Researcher: The target is an F-box protein from Noccaea caerulescens, a member of a family best known for choosing substrates for ubiquitin ligases. The binder is a nanobody of 117 residues, and I number both chains sequentially as shown.

Target sequence: MMTIEELPSKKSFDDTCLLLRLPEEVIGDISRFLSPSDVCNLSLCCKSLRDILDTEDIWLAQCALVKGLPLSEIVQWRIWVSSYKVLCRLLVDVL

Starting binder sequence: QVQLQESGGGLVQAGGSLRLSCKASGITVSNYLLTWYRQAPGKERELVALIFSFGGADTVDSVKGRFTISRDNVQNTVYLEMNNLKPEDTAVYYCNAQHPRLRRQYWGQGTQVTVSS

Structure prediction before any mutation:
Amino acid sequence: MMTIEELPSKKSFDDTCLLLRLPEEVIGDISRFLSPSDVCNLSLCCKSLRDILDTEDIWLAQCALVKGLPLSEIVQWRIWVSSYKVLCRLLVDVL
Amino acid sequence: QVQLQESGGGLVQAGGSLRLSCKASGITVSNYLLTWYRQAPGKERELVALIFSFGGADTVDSVKGRFTISRDNVQNTVYLEMNNLKPEDTAVYYCNAQHPRLRRQYWGQGTQVTVSS
Repeated sequence: MMTIEELPSKKSFDDTCLLLRLPEEVIGDISRFLSPSDVCNLSLCCKSLRDILDTEDIWLAQCALVKGLPLSEIVQWRIWVSSYKVLCRLLVDVL
Repeated sequence: QVQLQESGGGLVQAGGSLRLSCKASGITVSNYLLTWYRQAPGKERELVALIFSFGGADTVDSVKGRFTISRDNVQNTVYLEMNNLKPEDTAVYYCNAQHPRLRRQYWGQGTQVTVSS
């Protein structure tokens, strides 16, 4: 049971719940306009958003937003890491 | 049984156009990361274009502005529109479907594209 004071996050979660009224593909397209940290934060809000956002092609799309890095190299680098999510974190930290 | 069947390859003169098709059965293409690769003789297979399960698409720099990937969810088919073809585009073109959560992927048999000068 959550207290009313705890629910400032719940008001943010109310906005997150409104996101779930959108089709999954629209939520995926919206993620392309978010930072990697924002995508992570959204995926932690609930199981539904995690299942939509915490996927390989969402995180490949995030990697592809890194300027100056060709898409072909991103795909090749995938074999050296466990996921595109991990790759994206490495790219953000180095670049 | 999952099958990816490429078609639309052939011989074309430089500056010409082709449209490749990849018809899928046994999977629903909108659930997969869909990719076109190509392999020229004596070279490694290289990425050409991809379309995400959520609908965003991208191409490698060498074909940007000339090639367009698209998907028809009703026909369960992936397309590669190739315009202003150059001899260096000569290769076998492969369709690939990769599941976004699983390490499961499928390859087509390939279709030959030959661009003469």

How does this design sit on the target?

Modeller: No assay stands behind any of this: structures and binding effects alike are model predictions. In the starting pose, CDR2 lies over the target's helices. Binder F54 is the most buried contact, against target E25, G28, R32, D57 and I58. Binder F52 rests on target D57, L60 and A61, and binder S53 hydrogen-bonds to target D57 through both its backbone and its side chain. Binder L47 and L50 cover target L71, with L47 also reaching V75, while binder D58 touches L71 and binder L33 leans on D57. In CDR3, the backbones of binder P100 and target E56 are hydrogen-bonded, and binder R101 forms a salt bridge with target D51, though target R50, of like charge, is close by.

Researcher: The first trial is in CDR2. True or false: F52Y strengthens binding to the target.

Modeller: True; binding is predicted to improve by a large margin, and F52Y joins the reference. Y52 keeps the same neighbours as F52, target D57, L60 and A61, while binder D58 loses its contact with L71. The contact list doesn't explain so big a gain. One inference is that tyrosine keeps the aromatic ring and adds a polar hydroxyl, which may suit a site mixing acidic D57 with greasy L60.

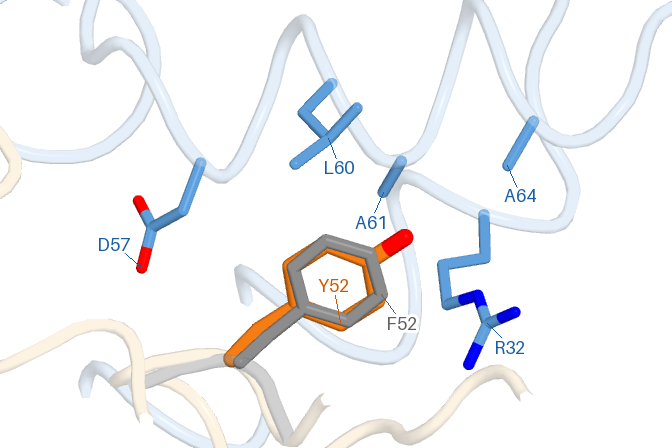
Close-up of F52Y, with the old side chain gray, the new one orange and target residues R32, D57, L60, A61 and A64 blue. Throughout, dashed lines are the polar contacts of just the one model drawn; the description keeps to bonds found in a majority of the models.

Researcher: Next, a pair in CDR2: F54L with T59L. Is this variant predicted to bind the target less well than the reference?

Modeller: Yes, less well, so the reference stays. F54 had been packed among target G28, R32, D57, I58 and A61; L54 keeps none of these and touches only E24. Position 59 grazes target L71 before and after. The lost contacts point to F54L, perhaps because leucine is smaller and has no ring, but this trial doesn't separate the two edits.

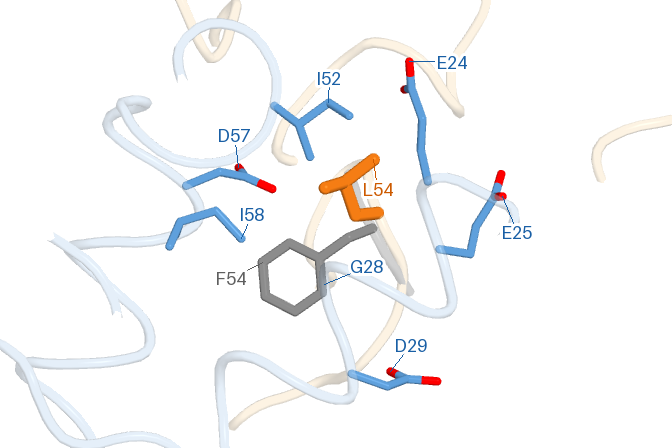
Close-up of F54L, with target residues E24, E25, G28, D29, I52, D57 and I58.

Researcher: Now Y52F and F54G together. My colleague thinks this variant binds the target more poorly than the reference. Is that so, in your opinion?

Modeller: Yes, your colleague is right as far as the model can tell, and the predicted loss is large. The reference stands. Y52 had covered target D57, L60 and A61, and F54 had covered G28, R32, D57, I58 and A61. For the variant, the model finds no placement it can trust, so there are no new contacts to read. Glycine has no side chain to fill the space F54 occupied, a likely contributor, but the edits came together and the blame can't be divided.

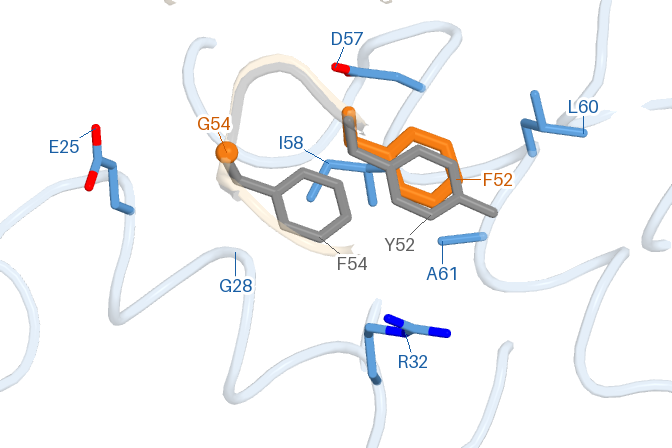
Close-up of Y52F and F54G, the variant laid onto the earlier design's pose, with target residues E25, G28, R32, D57, I58, L60 and A61.

Researcher: Tell me plainly whether Y52W, again in CDR2, helps or harms the binder's binding.

Modeller: Harms, and by a wide margin in the prediction; Y52 is kept. Y52 packs against target D57, L60 and A61, whereas W52 leaves the model without a dependable pose. Tryptophan is aromatic too, but bulkier, so it may simply be too large here.

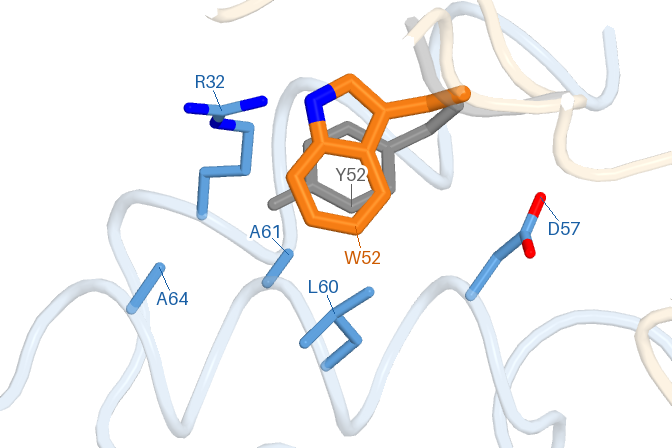
Close-up of Y52W, with target residues R32, D57, L60, A61 and A64.

Researcher: On to CDR3, with two edits at once. True or false: H99D plus L102T strengthens binding to the target.

Modeller: True; binding is predicted to improve clearly, and both edits enter the reference. Neither position has a steady target contact, before or after. The changes are next door: binder R103 now packs on target E56, and its side chain hydrogen-bonds to the backbone of S82, while binder R101 loses its packing on D51. The edits may act indirectly, by resettling the loop, but that is a guess, and neither can be credited alone.

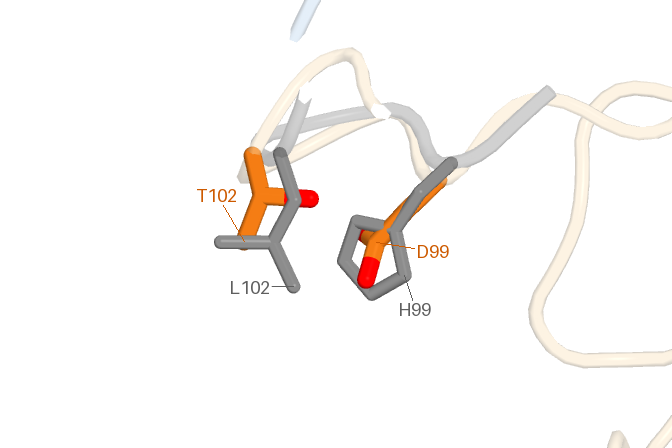
Close-up of H99D and L102T, with no target residue close enough to be drawn.

Researcher: In CDR1, does L33M give a variant predicted to bind less well than the reference?

Modeller: No, just as well, by the prediction, so the reference is unchanged. L33 and M33 both pack on target D57 and L60, and binder R103 picks up a salt bridge with target E56. Leucine and methionine are both hydrophobic and similar in size, which probably makes them interchangeable here.

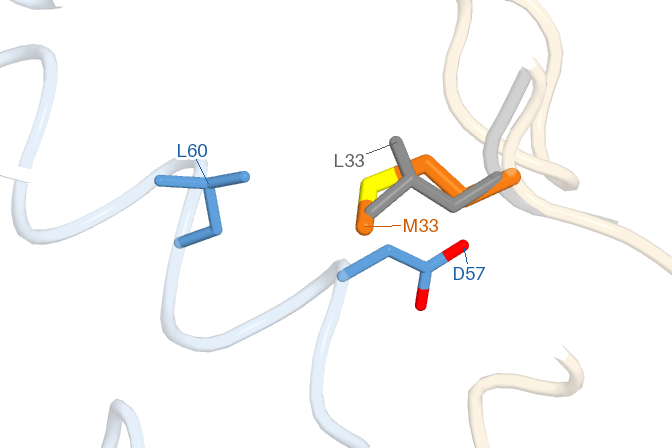
Close-up of L33M, with target residues D57 and L60.

Researcher: S53R in CDR2 comes with R103Y in CDR3. Is it true, as my colleague believes, that this variant binds the target more poorly than the reference?

Modeller: Yes, your colleague's view matches the prediction: binding is weaker, and neither edit is kept. Yet R53 seems busier than S53. Serine hydrogen-bonds to target D57 through backbone and side chain; arginine keeps the backbone bond, adds a salt bridge to D57, and reaches T55 and the backbone of I52. At 103, tyrosine still packs on target E56 but loses arginine's hydrogen bond to the S82 backbone. The contacts don't explain the loss, and the edits aren't separated.

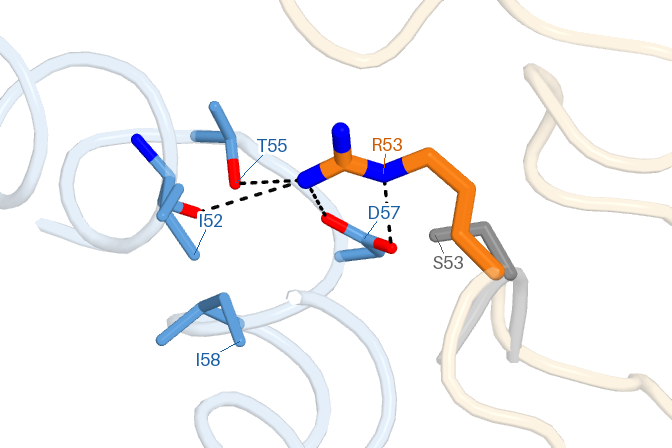
Close-up of S53R, with target residues I52, T55, D57 and I58.

Researcher: Tell me plainly whether L50F in CDR2 together with P100S in CDR3 helps or harms binding.

Modeller: Harms, the model predicts, and the reference holds. F50 keeps L50's contact with target L71 and adds L60. S100 keeps the backbone pairing with target E56 and the packing on D57, and gains a hydrogen bond to D57. Nothing visible is lost, so the contacts leave the drop unexplained. Serine is more flexible than proline, which might loosen the loop, but this trial alone can't say which edit matters.

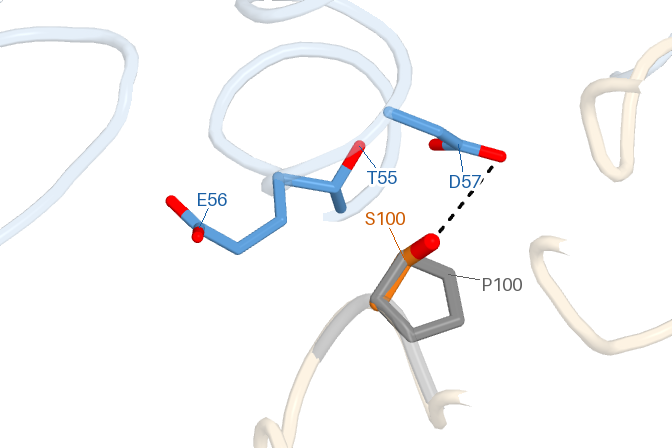
Close-up of P100S, with target residues T55, E56 and D57.

Researcher: True or false: F54Y strengthens binding to the target.

Modeller: False; binding is predicted to get weaker, and F54 stays. F54 packs on target E25, G28, R32, D57 and I58. Y54 holds most of these but trades R32 for D29. The added hydroxyl may be poorly accommodated in so enclosed a spot.

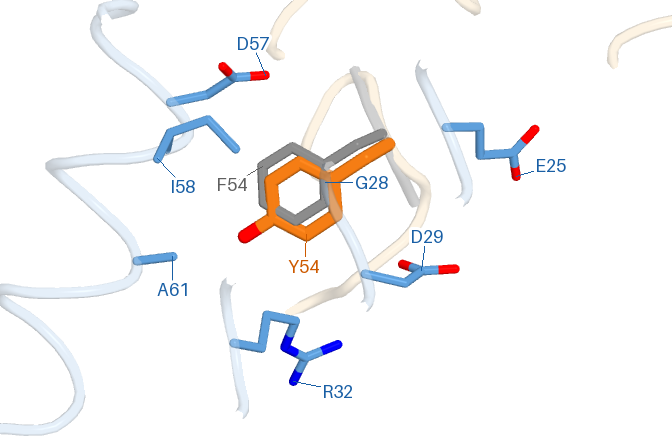
Close-up of F54Y, with target residues E25, G28, D29, R32, D57, I58 and A61.

Researcher: Y52L and F54L change both CDR2 aromatics. Is the variant expected to bind less well than the reference?

Modeller: Yes, much less well in the prediction, and the reference keeps both rings. L52 still touches target D57 and L60, swapping A61 for L71, but L54 retains only E25 and I58 of F54's five neighbours. Binder L47 and L50 shift towards target S72, and binder L33 loses D57. Losing aromatic surface is the likely reason, though the two shares can't be told apart.

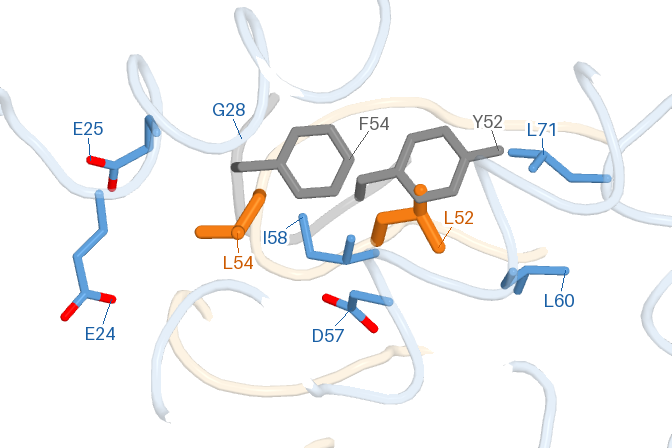
Close-up of Y52L and F54L, with target residues E24, E25, G28, D57, I58, L60 and L71.

Researcher: T59L in CDR2 and R103S in CDR3 come next. My colleague expects this variant to bind more poorly than the reference. Would you agree?

Modeller: No, binding is predicted to be comparable, and the reference stays as it is. Residue 59 brushes target L71 either way. R103 packs on target E56 and hydrogen-bonds to the S82 backbone, with like-charged R78 nearby; S103 makes only faint contact with E56 and R78. Removing the crowding of two positive charges may offset what is lost.

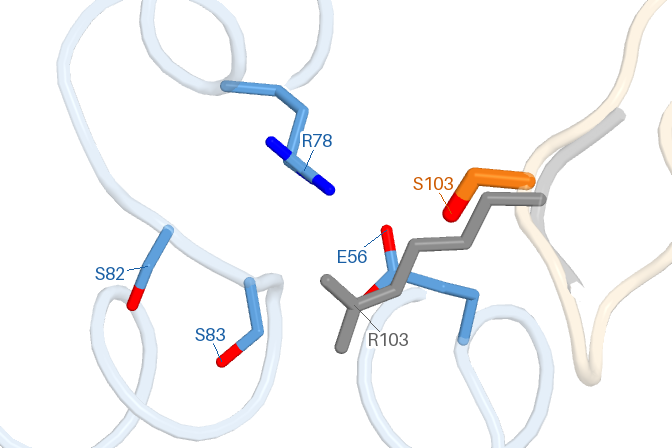
Close-up of R103S, with target residues E56, R78, S82 and S83.

Researcher: Tell me plainly whether F54G, on its own this time, helps or harms binding.

Modeller: Harms, with a large predicted loss, so F54 remains. Its packing on target E25, G28, R32, D57 and I58 shrinks to a light brush with E25, D29 and D57. Glycine has no side chain to bury, which fits the size of the drop.

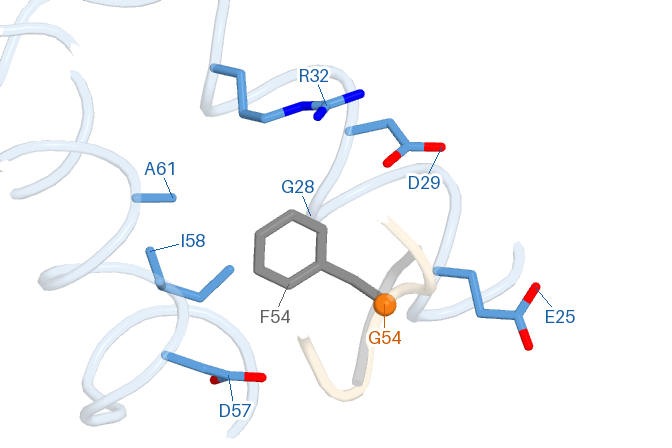
Close-up of F54G, with target residues E25, G28, D29, R32, D57, I58 and A61.

Researcher: True or false: D58L, also in CDR2, strengthens binding to the target.

Modeller: False; binding is essentially unchanged in the prediction, and D58 stays. D58 forms a salt bridge with target R32, while L58 packs on target L71 instead. A charged contact is exchanged for a greasy one, and the two may roughly balance.

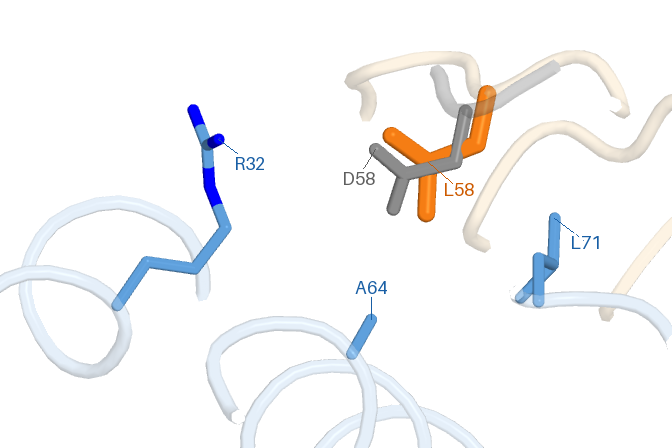
Close-up of D58L, with target residues R32, A64 and L71.

Researcher: Here is L50F alone. Is it predicted to bind less well than the reference?

Modeller: No, just as well, by the model's estimate, and L50 is retained. F50 keeps target L71 and adds L60, as a larger hydrophobic side chain might. Since L50F is neutral alone, suspicion for the earlier loss with P100S shifts to P100S, or to the combination.

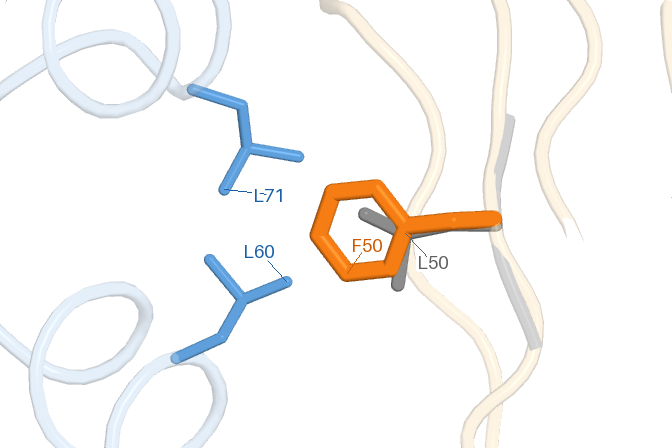
Close-up of L50F, with target residues L60 and L71.

Researcher: For T59F, my colleague again suspects poorer binding than the reference. What is your opinion?

Modeller: Binding is predicted to be comparable, so the reference doesn't change. Both T59 and F59 only skim target L71, though binder L33 loses its contact with L60. The position is probably too marginal for a bigger ring to pay off.

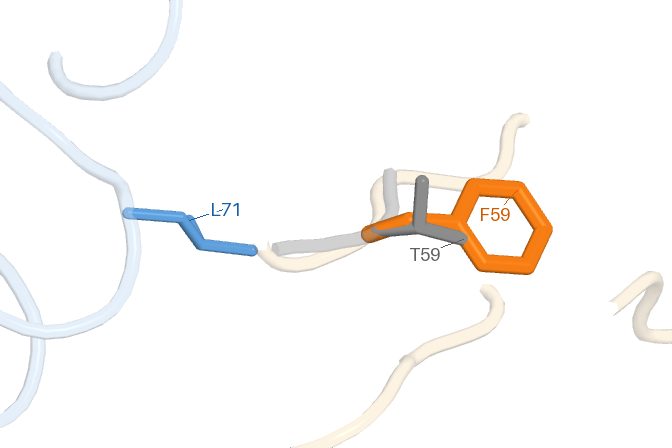
Close-up of T59F, with target residue L71.

Researcher: Tell me plainly whether Q98E with Q105D, both in CDR3, helps or harms binding.

Modeller: Neither, really, according to the prediction; both glutamines stay. Neither one has a steady target contact. E98 comes near target E56, of the same charge, while D105 still touches nothing. Any repulsion is presumably too weak to show.

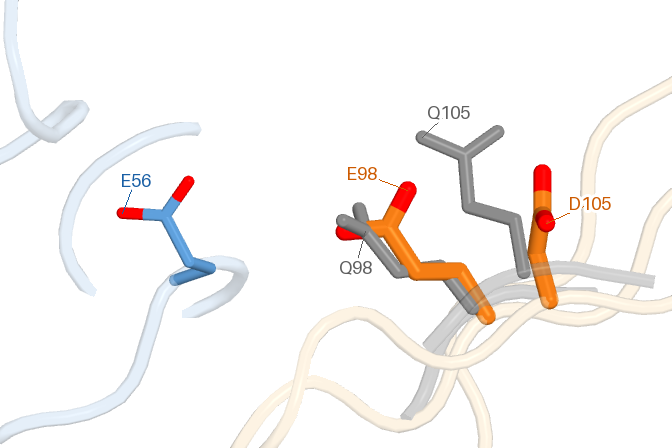
Close-up of Q98E and Q105D, with target residue E56.

Researcher: True or false: A57V in CDR2 plus R103L in CDR3 strengthens binding to the target.

Modeller: False; predicted binding is essentially unchanged, and neither edit is adopted. Residue 57 makes slight contact with target R32 in both forms. L103 still packs on target E56 but gives up arginine's hydrogen bond to the S82 backbone. It also removes the like charge near R78, which may compensate.

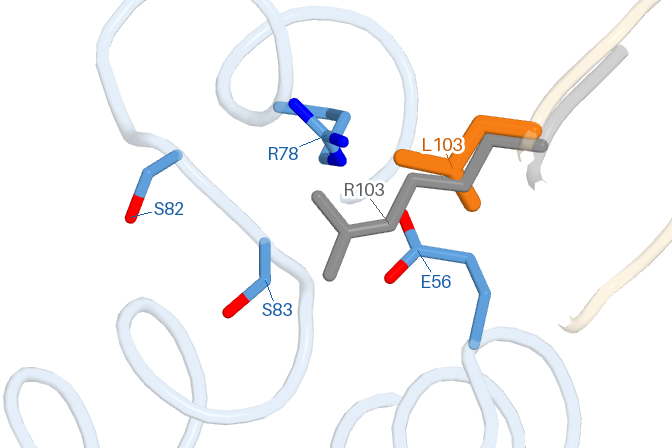
Close-up of R103L, with target residues E56, R78, S82 and S83.

Researcher: Does F54H give a variant predicted to bind less well than the reference?

Modeller: Yes, less well, and F54 is kept. H54 still packs on target E25, G28 and I58 but loses R32 and D57. Histidine has a ring, but a smaller and more polar one, probably a poorer fit for this buried place.

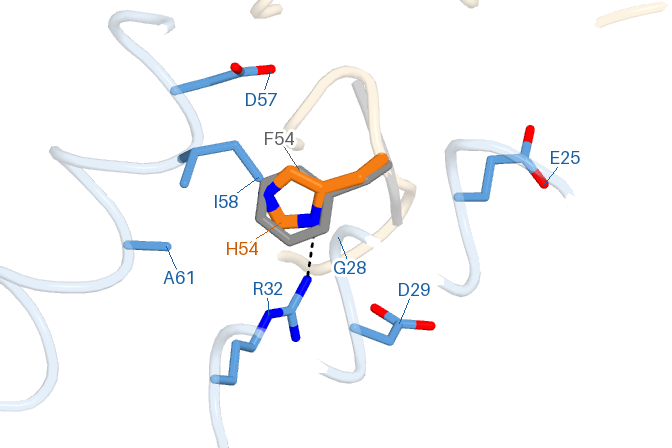
Close-up of F54H, with target residues E25, G28, D29, R32, D57, I58 and A61.

Researcher: And T59N: does my colleague's guess of poorer binding than the reference hold up?

Modeller: No, binding is predicted to be comparable, and T59 stays. Threonine and asparagine, both polar and modest in size, each make only glancing contact with target L71.

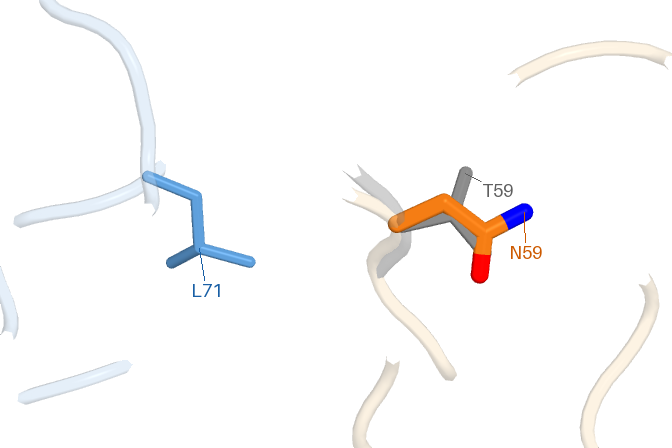
Close-up of T59N, with target residue L71.

Researcher: That was the last trial. Which design is the overall best?

Modeller: The one carrying F52Y, H99D and L102T, predicted to bind far better than the start.

Final binder sequence: QVQLQESGGGLVQAGGSLRLSCKASGITVSNYLLTWYRQAPGKERELVALIYSFGGADTVDSVKGRFTISRDNVQNTVYLEMNNLKPEDTAVYYCNAQDPRTRRQYWGQGTQVTVSS

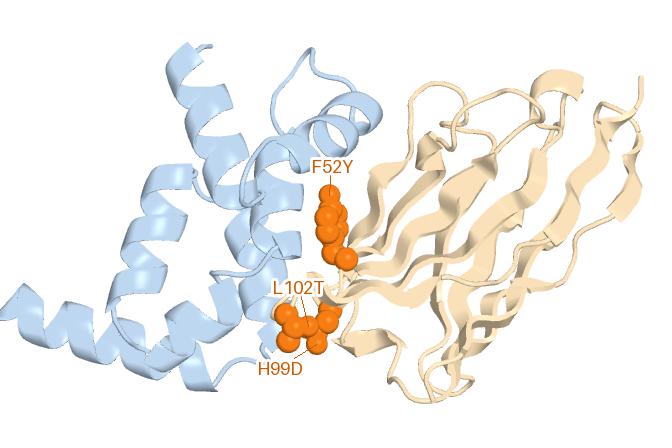
The whole final complex, with the target pale blue, the binder pale orange and the side chains that differ from the start shown as orange spheres.

Researcher: What does this target want from a binder?

Modeller: The predictions favor two CDR2 aromatics over the target's helices. Position 54 wants phenylalanine, packed among target E25, G28, R32, D57 and I58: glycine, tyrosine and histidine each lose ground alone, and leucine does so in both pairs that include it. Position 52 wants tyrosine, against target D57, L60 and A61. Phenylalanine is weaker there, tryptophan much weaker, and leucine fared badly alongside F54L.

Around them, keep S53 bonded to target D57 and P100 paired with the backbone of target E56; replacing either coincided with a loss, though only in paired edits. Positions 33 and 50 need a hydrophobic side chain near target L60 and L71, and tolerate a change of shape. Positions 58 and 59 accept varied side chains, as does 103 when serine or leucine replaces arginine, so they offer freedom more than gain. H99D and L102T are best kept together, since their separate effects are unknown. Above all, avoid shrinking or adding polarity at 54, or oversizing 52. And a longer contact list is no guarantee: S53R with R103Y gained contacts and was still predicted to be weaker.